Researcher: What surface does this minibinder cover on its target, a bacterial metal-dependent phosphohydrolase?

Target sequence: MGSYLHEHLPHVLDMPNRIISMLKELEGLTLGFGTNQLHHALQTATMARKAGASDEMILISLIHDMGKVINVPNHGQICAEIIKPYVSSDAYYVIKTHQDFQGEHYYHYQGKPRDLRKQYVNEPWYEKAIEFTDKWDQAAFDPEYKTDSLESFEPLIKKFFEAPNFV

Starting binder: SEEEDEEIAEEIMEDMAELLRKRADELGYDPPDGVLLRFLLGFSFDEVEEIFREIYEELMKKYPDSPAGVNRVMHNLYEAYFQLLYDR

Structure prediction before any mutation:
């Protein structure tokens, strides 16, 4: 029997599996240099975990590029809107803006200001975005790095996506 | 250390930009530094991929002990190129 709640609620509650599925799809997006986007995601999250980051910062380190399975150019905004009901405002903005923070490393080749991150200097999440971008995300390209497994992060994914903050 | 890793990555990035400039010169282009990547819009994806692969190989020759740093710089170059394609 089809009803609104019988169809929509199980779909919403399946978010942990959809997050895991998107992460697995990243393996098919190679970096062209002996690594792939799933390895990058796992390395970023493992580095955050080893640094003693909060569960939420470990989560966003893991998932920050998953929007690439939908559309590469705006993957930060895509990821941010997917996760918005499930994370704090700080985590939402770290993900939403992470391409601008990365721009410190490449925007000047595109004719963009390199320092677009400065527009956020007074935001409460600014230091989290700096740490995520510069200490973990930009460092997460070592093909020899021994990551924790995706399976080891599944409890974290369930923790956040089974119990949305806004509902 | 994190400071040494960041210094090496910046050095690799500067070398990548010089290699890209050299490649532009060889192909008959003179892009200003602030829009260094725009000359690539005149090439097919296969031609851009070949240019980037050649840069990667040169960087790995110079920095054989820093594959993470080279990969970081090349990933950022690909990201910048993809954004350029959709910003026009």
């Amino acid at each position: 029997m089809g009803s609104y709640l019988h169809e929509h609620l199980p779909h919403v509650l399946d978010m942990p599996n959809r997050i895991i599925s998107m992460l697995k799809e990243l393996e098919g997006l190679t970096l062209g240099f002996g690594t792939n986007q799933l390895h990058h995601a796992l390395q970023t999250a493992t580095m955050a975990r080893k640094a003693g980051a909060s569960d939420e910062m470990i989560l966003i380190s893991l998932i920050h590029d998953m929007g690439k399975v939908i559309n590469v150019p705006n993957h930060g905004q895509i990821c941010a809107e997917i996760i918005k009901p499930y994370v704090s405002s700080d985590a939402y903005y770290v993900i939403k803006t992470h391409q601008d923070f990365q721009g410190e490393h490449y925007y000047h080749y595109q004719g963009k200001p390199r320092d677009l991150r400065k527009q956020y200097v007074n935001e409460p999440w600014y230091e989290k975005a700096i740490e995520f971008t510069d200490k973990w995300d930009q460092a997460a390209f070592d093909p020899e790095y021994k990551t924790d497994s995706l399976e080891s992060f599944e409890p974290l994914i369930k923790k956040f996506f089974e119990a949305p903050n806004f509902v | 250390s994190e400071e040494e890793d960041e210094e090496i990555a910046e050095e690799i990035m500067e070398d990548m930009a010089e290699l890209l400039r050299k490649r532009a010169d060889e192909l008959g282009y003179d892009p200003p530094d602030g829009v260094l990547l725009r000359f690539l819009l005149g090439f097919s994806f296969d031609e851009v991929e070949e240019i980037f692969r050649e840069i990667y190989e040169e960087l790995m020759k110079k920095y054989p002990d820093s594959p993470a740093g080279v990969n970081r710089v090349m990933h950022n170059l690909y990201e910048a190129y993809f954004q350029l394609l959709y910003d026009r």

Modeller: It covers helices and loops bearing aromatic rings among polar and charged side chains, mainly using its fourth helix. The structures and outcomes here are computed predictions, and real binding may differ. Each design mutates the best so far, the template.

Researcher: What about E10->I, Y56->I and Y78->E?

Modeller: Binder E10 grazes target R114, and both tyrosines lie against target F33. Computed binding holds steady. I56 meets target G32, while I10 and E78 make no lasting contact. Binder N71 picks up F33, possibly compensating.

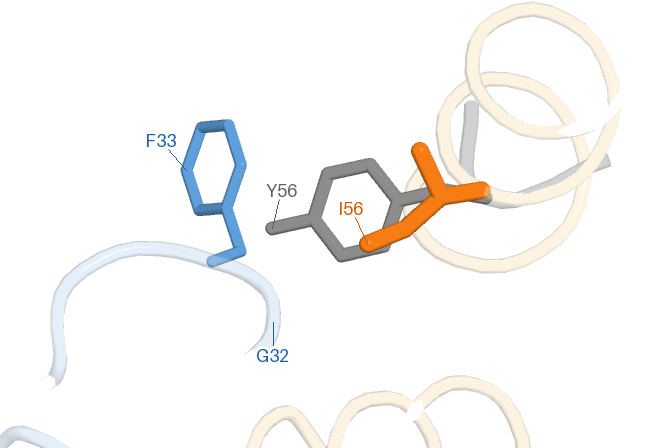
Y56->I beside target G32 and F33, with the old side chain gray, the new one orange and target residues blue. These views use one predicted model apiece and draw its polar contacts as dashes; only those that persist from model to model count as bonds in the text.

Researcher: And A9->V with G34->H?

Modeller: A9 is off the interface, and loop residue G34 hydrogen-bonds to target G111, backbone to backbone. There is no real change in computed binding. V9 stays clear, and H34 keeps that bond, which needs no particular side chain.

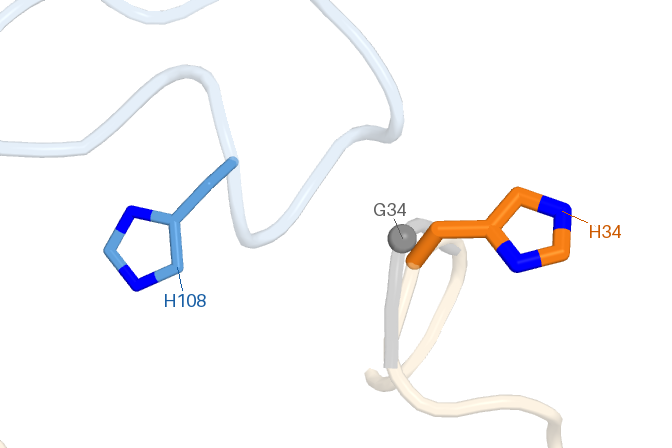
G34->H near target H108.

Researcher: What do D5->Y and Q83->E do?

Modeller: D5, in helix 1, has no stable contact; Q83, in helix 4, touches and hydrogen-bonds to target Y106. Computed binding goes up, making this the template. Y5 reaches target A139 and bonds to the backbone of target Q138, as binder R72 now does too. E83 keeps the Y106 contacts. The tyrosine's longer reach may help, but neither mutation is isolated.

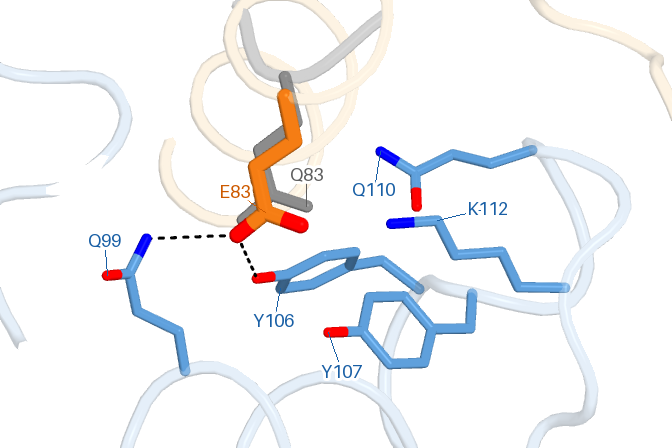
Q83->E among target Q99, Y106, Y107, Q110 and K112.

Researcher: How about Y5->V, A80->I and E83->A?

Modeller: Y5 and E83 have those same contacts, and A80 sits against target Y106 and Q110. Computed binding stays level. V5 and A83 lose their predecessors' hydrogen bonds, but I80 adds target Y109, and that nonpolar contact may offset the losses.

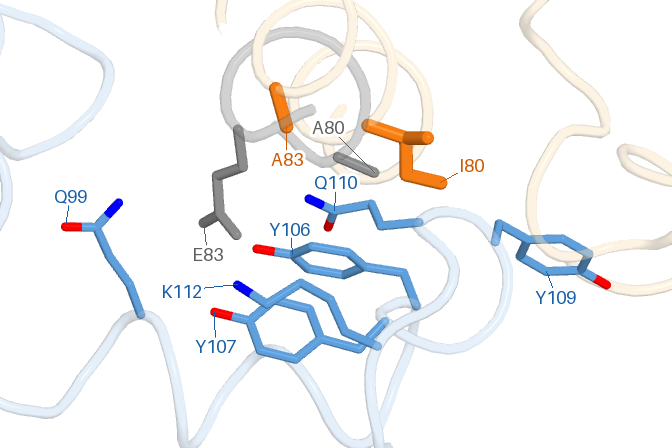
A80->I and E83->A near target Y106, Y109 and Q110.

Researcher: And M13->L, R72->Q and L84->F?

Modeller: M13 rests on target Y109, and L84 skims target Q110. R72, in helix 4, hydrogen-bonds to target H105 and Q138 and lies against F141. Computed binding goes down. F84 settles on Q110, but L13 leaves Y109 and Q72 loses the H105 bond; either loss could matter.

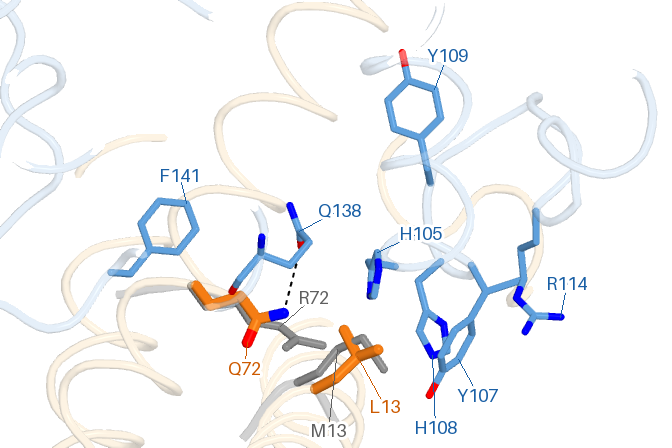
R72->Q and M13->L with target H105, Y109, Q138 and F141.

Researcher: What happens with E6->V, D33->F and D87->L?

Modeller: E6 and D33 brush target D134 and H108 respectively, while D87 forms a salt bridge with target K112. This design sends computed binding down. V6 and F33 find no steady partner, and leucine cannot pair with the lysine's charge, a plausible cause.

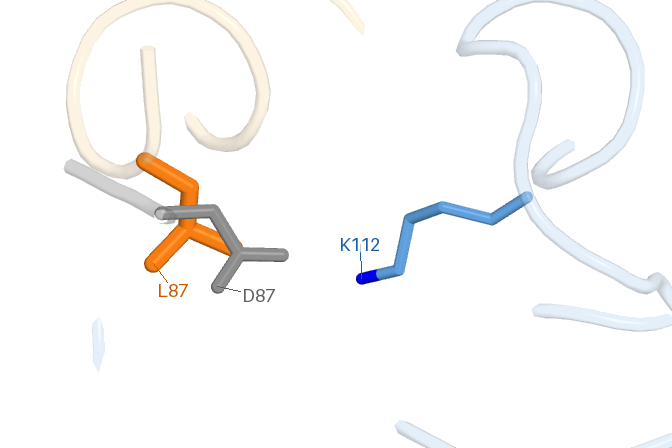
D87->L beside target K112.

Researcher: What about G34->S, M74->W and Y86->I?

Modeller: G34 bonds to target G111, M74 has no stable contact in this template, and Y86 leans on target P73. Computed binding is about the same. S34 keeps its bond, W74 meets target L31 and G32, and I86 touches target P73 and N74. Contacts lost elsewhere may cancel the additions.

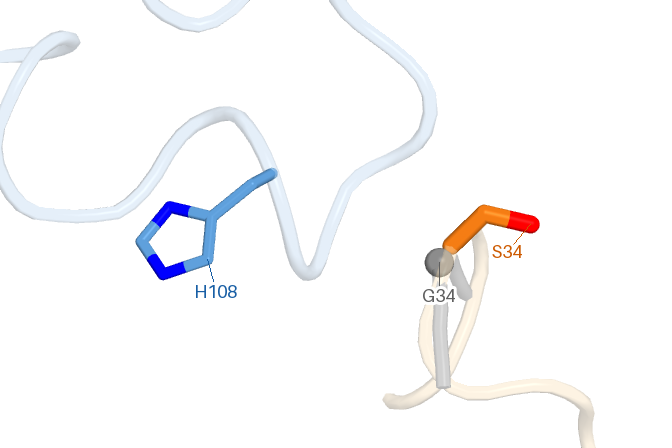
G34->S near target H108.

Researcher: And G34->S with Y86->N?

Modeller: The old partners are again target G111 and P73. Computed binding hardly moves. Both contacts survive, suggesting that binder position 86 needs no aromatic ring.

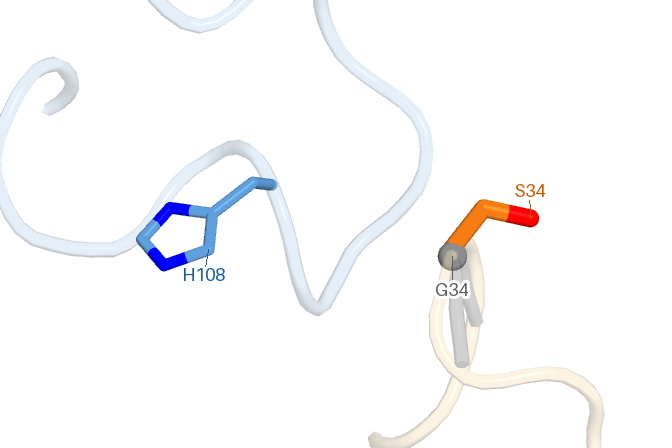
G34->S alongside target H108.

Researcher: How do R72->E and D87->L fare?

Modeller: R72 engages target H105, Q138 and F141, and D87 pairs with target K112. Computed binding goes down sharply. E72 still touches Q138 and F141 but makes no hydrogen bonds to them, L87 shifts to target P73, and binder Y5 loses its bond. Removing polar anchors at both ends of helix 4 probably explains the drop.

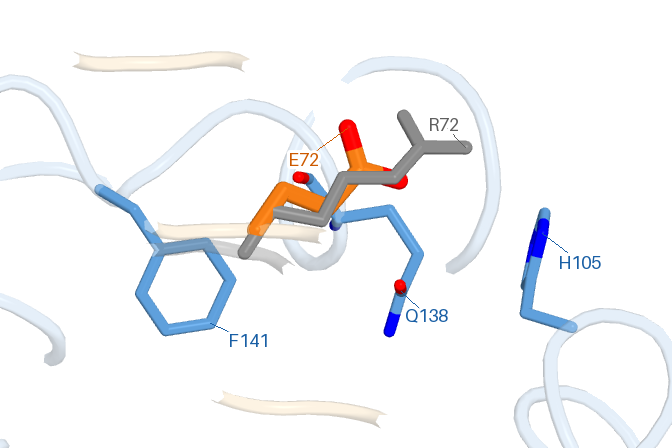
R72->E with target H105, Q138 and F141.

Researcher: What of Y5->E and M13->F?

Modeller: Y5 contacts target Q138 and A139, and M13 contacts target Y109. Here computed binding goes down. F13 keeps Y109 and adds target H105, but E5 disengages and binder R72 loses its bond to the Q138 backbone. An earlier design tolerates valine at position 5, so the new charge or the bulkier F13 may contribute.

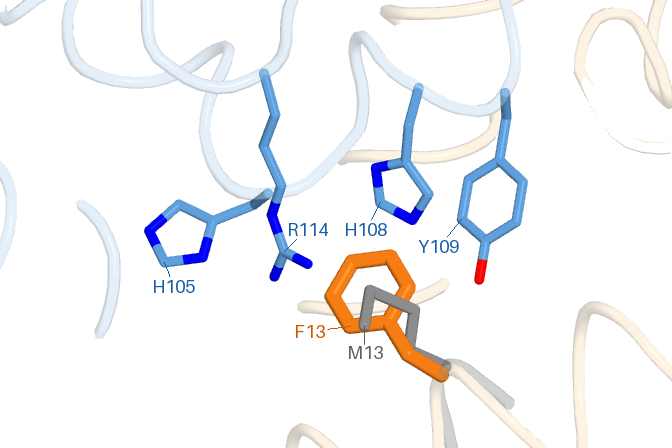
M13->F among target H105, H108, Y109 and R114.

Researcher: And R38->N, R72->W and H75->V?

Modeller: R38 is away from the interface, R72 bonds to target H105 and Q138, and H75 nestles against target L31 and F141. Computed binding goes down with these. W72 and V75 keep those neighbours, but the arginine's hydrogen bonds vanish, as does binder N76's bond to Q138. Bulk seems a poor substitute for polar pairing here.

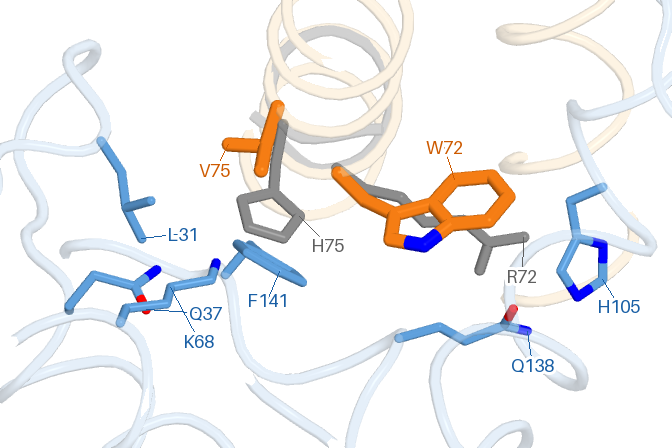
R72->W and H75->V near target L31, H105, Q138 and F141.

Researcher: What about M60->R, H75->Y and A80->G?

Modeller: M60 has no steady partner, H75 touches target L31 and F141, and A80 touches target Y106 and Q110. Computed binding goes up, and all three mutations enter the template. Y75 retains the ring contacts and adds hydrogen bonds to target Q37 and K68. G80 keeps only a backbone bond to Q110, R60 stays clear, and binder N76 gains target Q102 and H105. The tyrosine hydroxyl is a likely contributor, though its share cannot be separated.

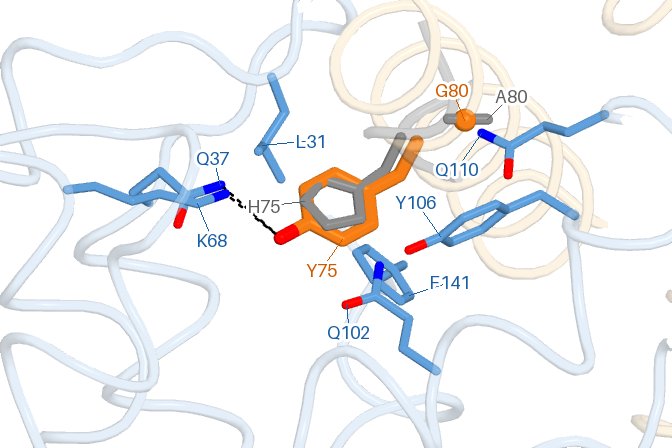
H75->Y and A80->G with target L31, Q37, K68, Q110 and F141.

Researcher: What do Y5->R and Y75->R do?

Modeller: Y5 bonds to target Q138, and Y75 to target Q37 and K68. The pair takes computed binding down. R5 loses contact, while R75 keeps target F141 and forms a salt bridge with target D137. That bridge apparently cannot repay the lost ring contacts and hydrogen bonds.

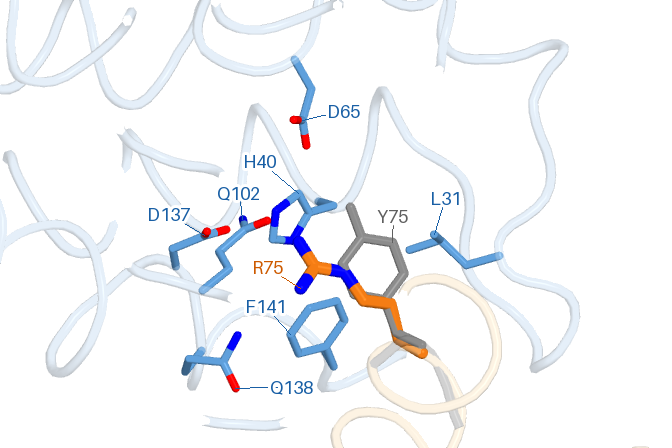
Y75->R near target L31, D137 and F141.

Researcher: And G34->M with E83->W?

Modeller: G34 bonds to target G111; E83 contacts target Y106 and, in this template, forms a salt bridge with target K112. Computed binding goes down steeply. M34 preserves the backbone bond, and W83 keeps Y106 and adds target Q99, but the salt bridge disappears. Since an earlier design tolerates alanine at 83, bulk at either site may matter as well as charge.

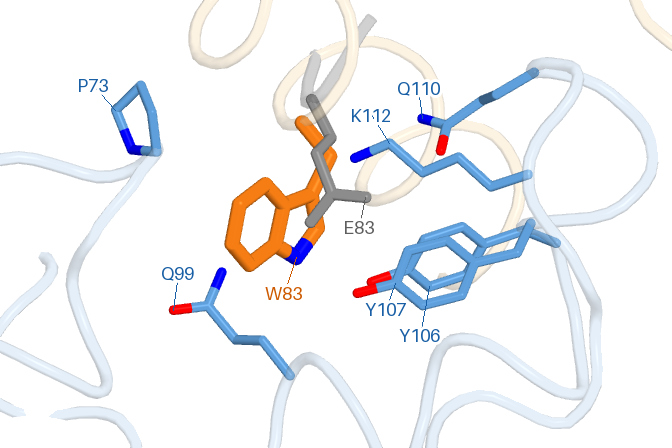
E83->W among target Q99, Y106 and K112.

Researcher: How about Y78->V and G80->F?

Modeller: Y78 lies against target F33, and G80's backbone bonds to target Q110. Computed binding goes down. V78 moves to target L31, and F80 touches target Q102, G103, Y106, Y107 and Q110. Meanwhile binder E10 loses a salt bridge to target R114, and binder M16 leaves target Y109. The ring may displace its neighbours more than isoleucine does.

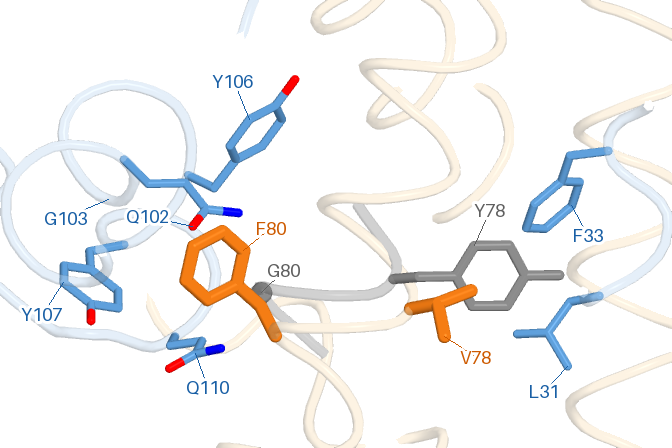
G80->F and Y78->V with target L31, F33, Q102, Y106 and Q110.

Researcher: What about R72->H and M74->L?

Modeller: R72 bonds to both the side chain and backbone of target Q138, and M74 now touches target F33. Computed binding goes far down. L74 keeps F33, but H72 retains only the backbone bond of that pair, and binder N76 also loses its Q138 bond. Damage to that network is the likelier cause.

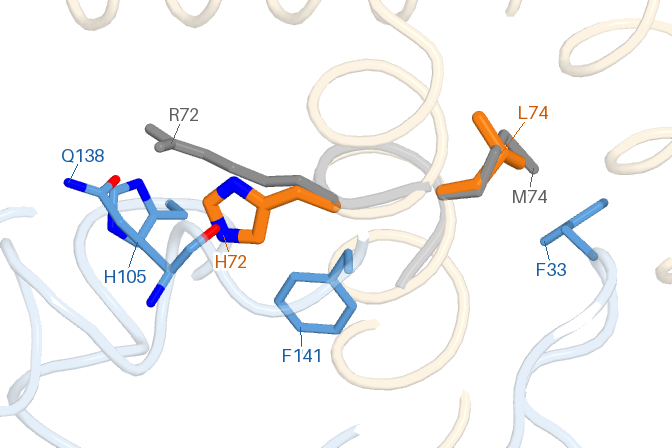
R72->H and M74->L beside target F33, H105, Q138 and F141.

Researcher: Which design is best overall?

Modeller: The one carrying D5->Y, M60->R, H75->Y, A80->G and Q83->E, with computed binding up from the start: SEEEYEEIAEEIMEDMAELLRKRADELGYDPPDGVLLRFLLGFSFDEVEEIFREIYEELRKKYPDSPAGVNRVMYNLYEGYFELLYDR

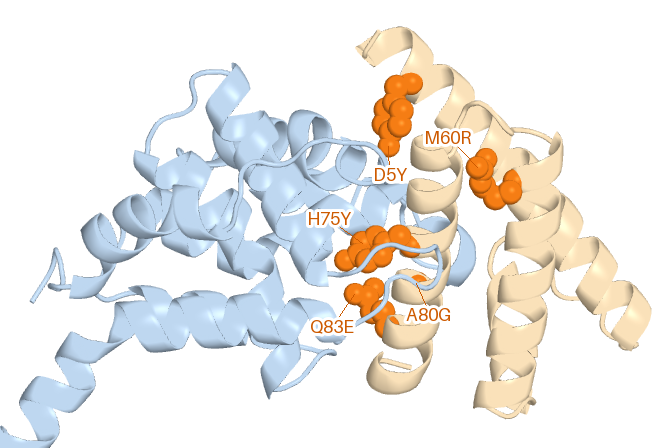
The final complex, with the target pale blue, the binder pale orange and changed side chains as orange spheres.

Researcher: So what does this target want from a binder?

Modeller: The predictions favor arginine at binder 72 and asparagine at 76, both bonding to target Q138. They favor tyrosines at 5 and 75, combining ring contact with hydrogen bonds, and acids at 83 and 87 facing target K112. Nonpolar binder M13, M16, L36 and L37 surround target Y109. Position 86 seems permissive, and 80 accepts glycine, alanine or isoleucine.

Avoid replacing R72, since every design that does so lowers computed binding. Be wary of charge at 5, substitutions at 13, large rings at 80 or 83, and leucine at 87. These mutations all come in groups, so each single-position preference remains an inference.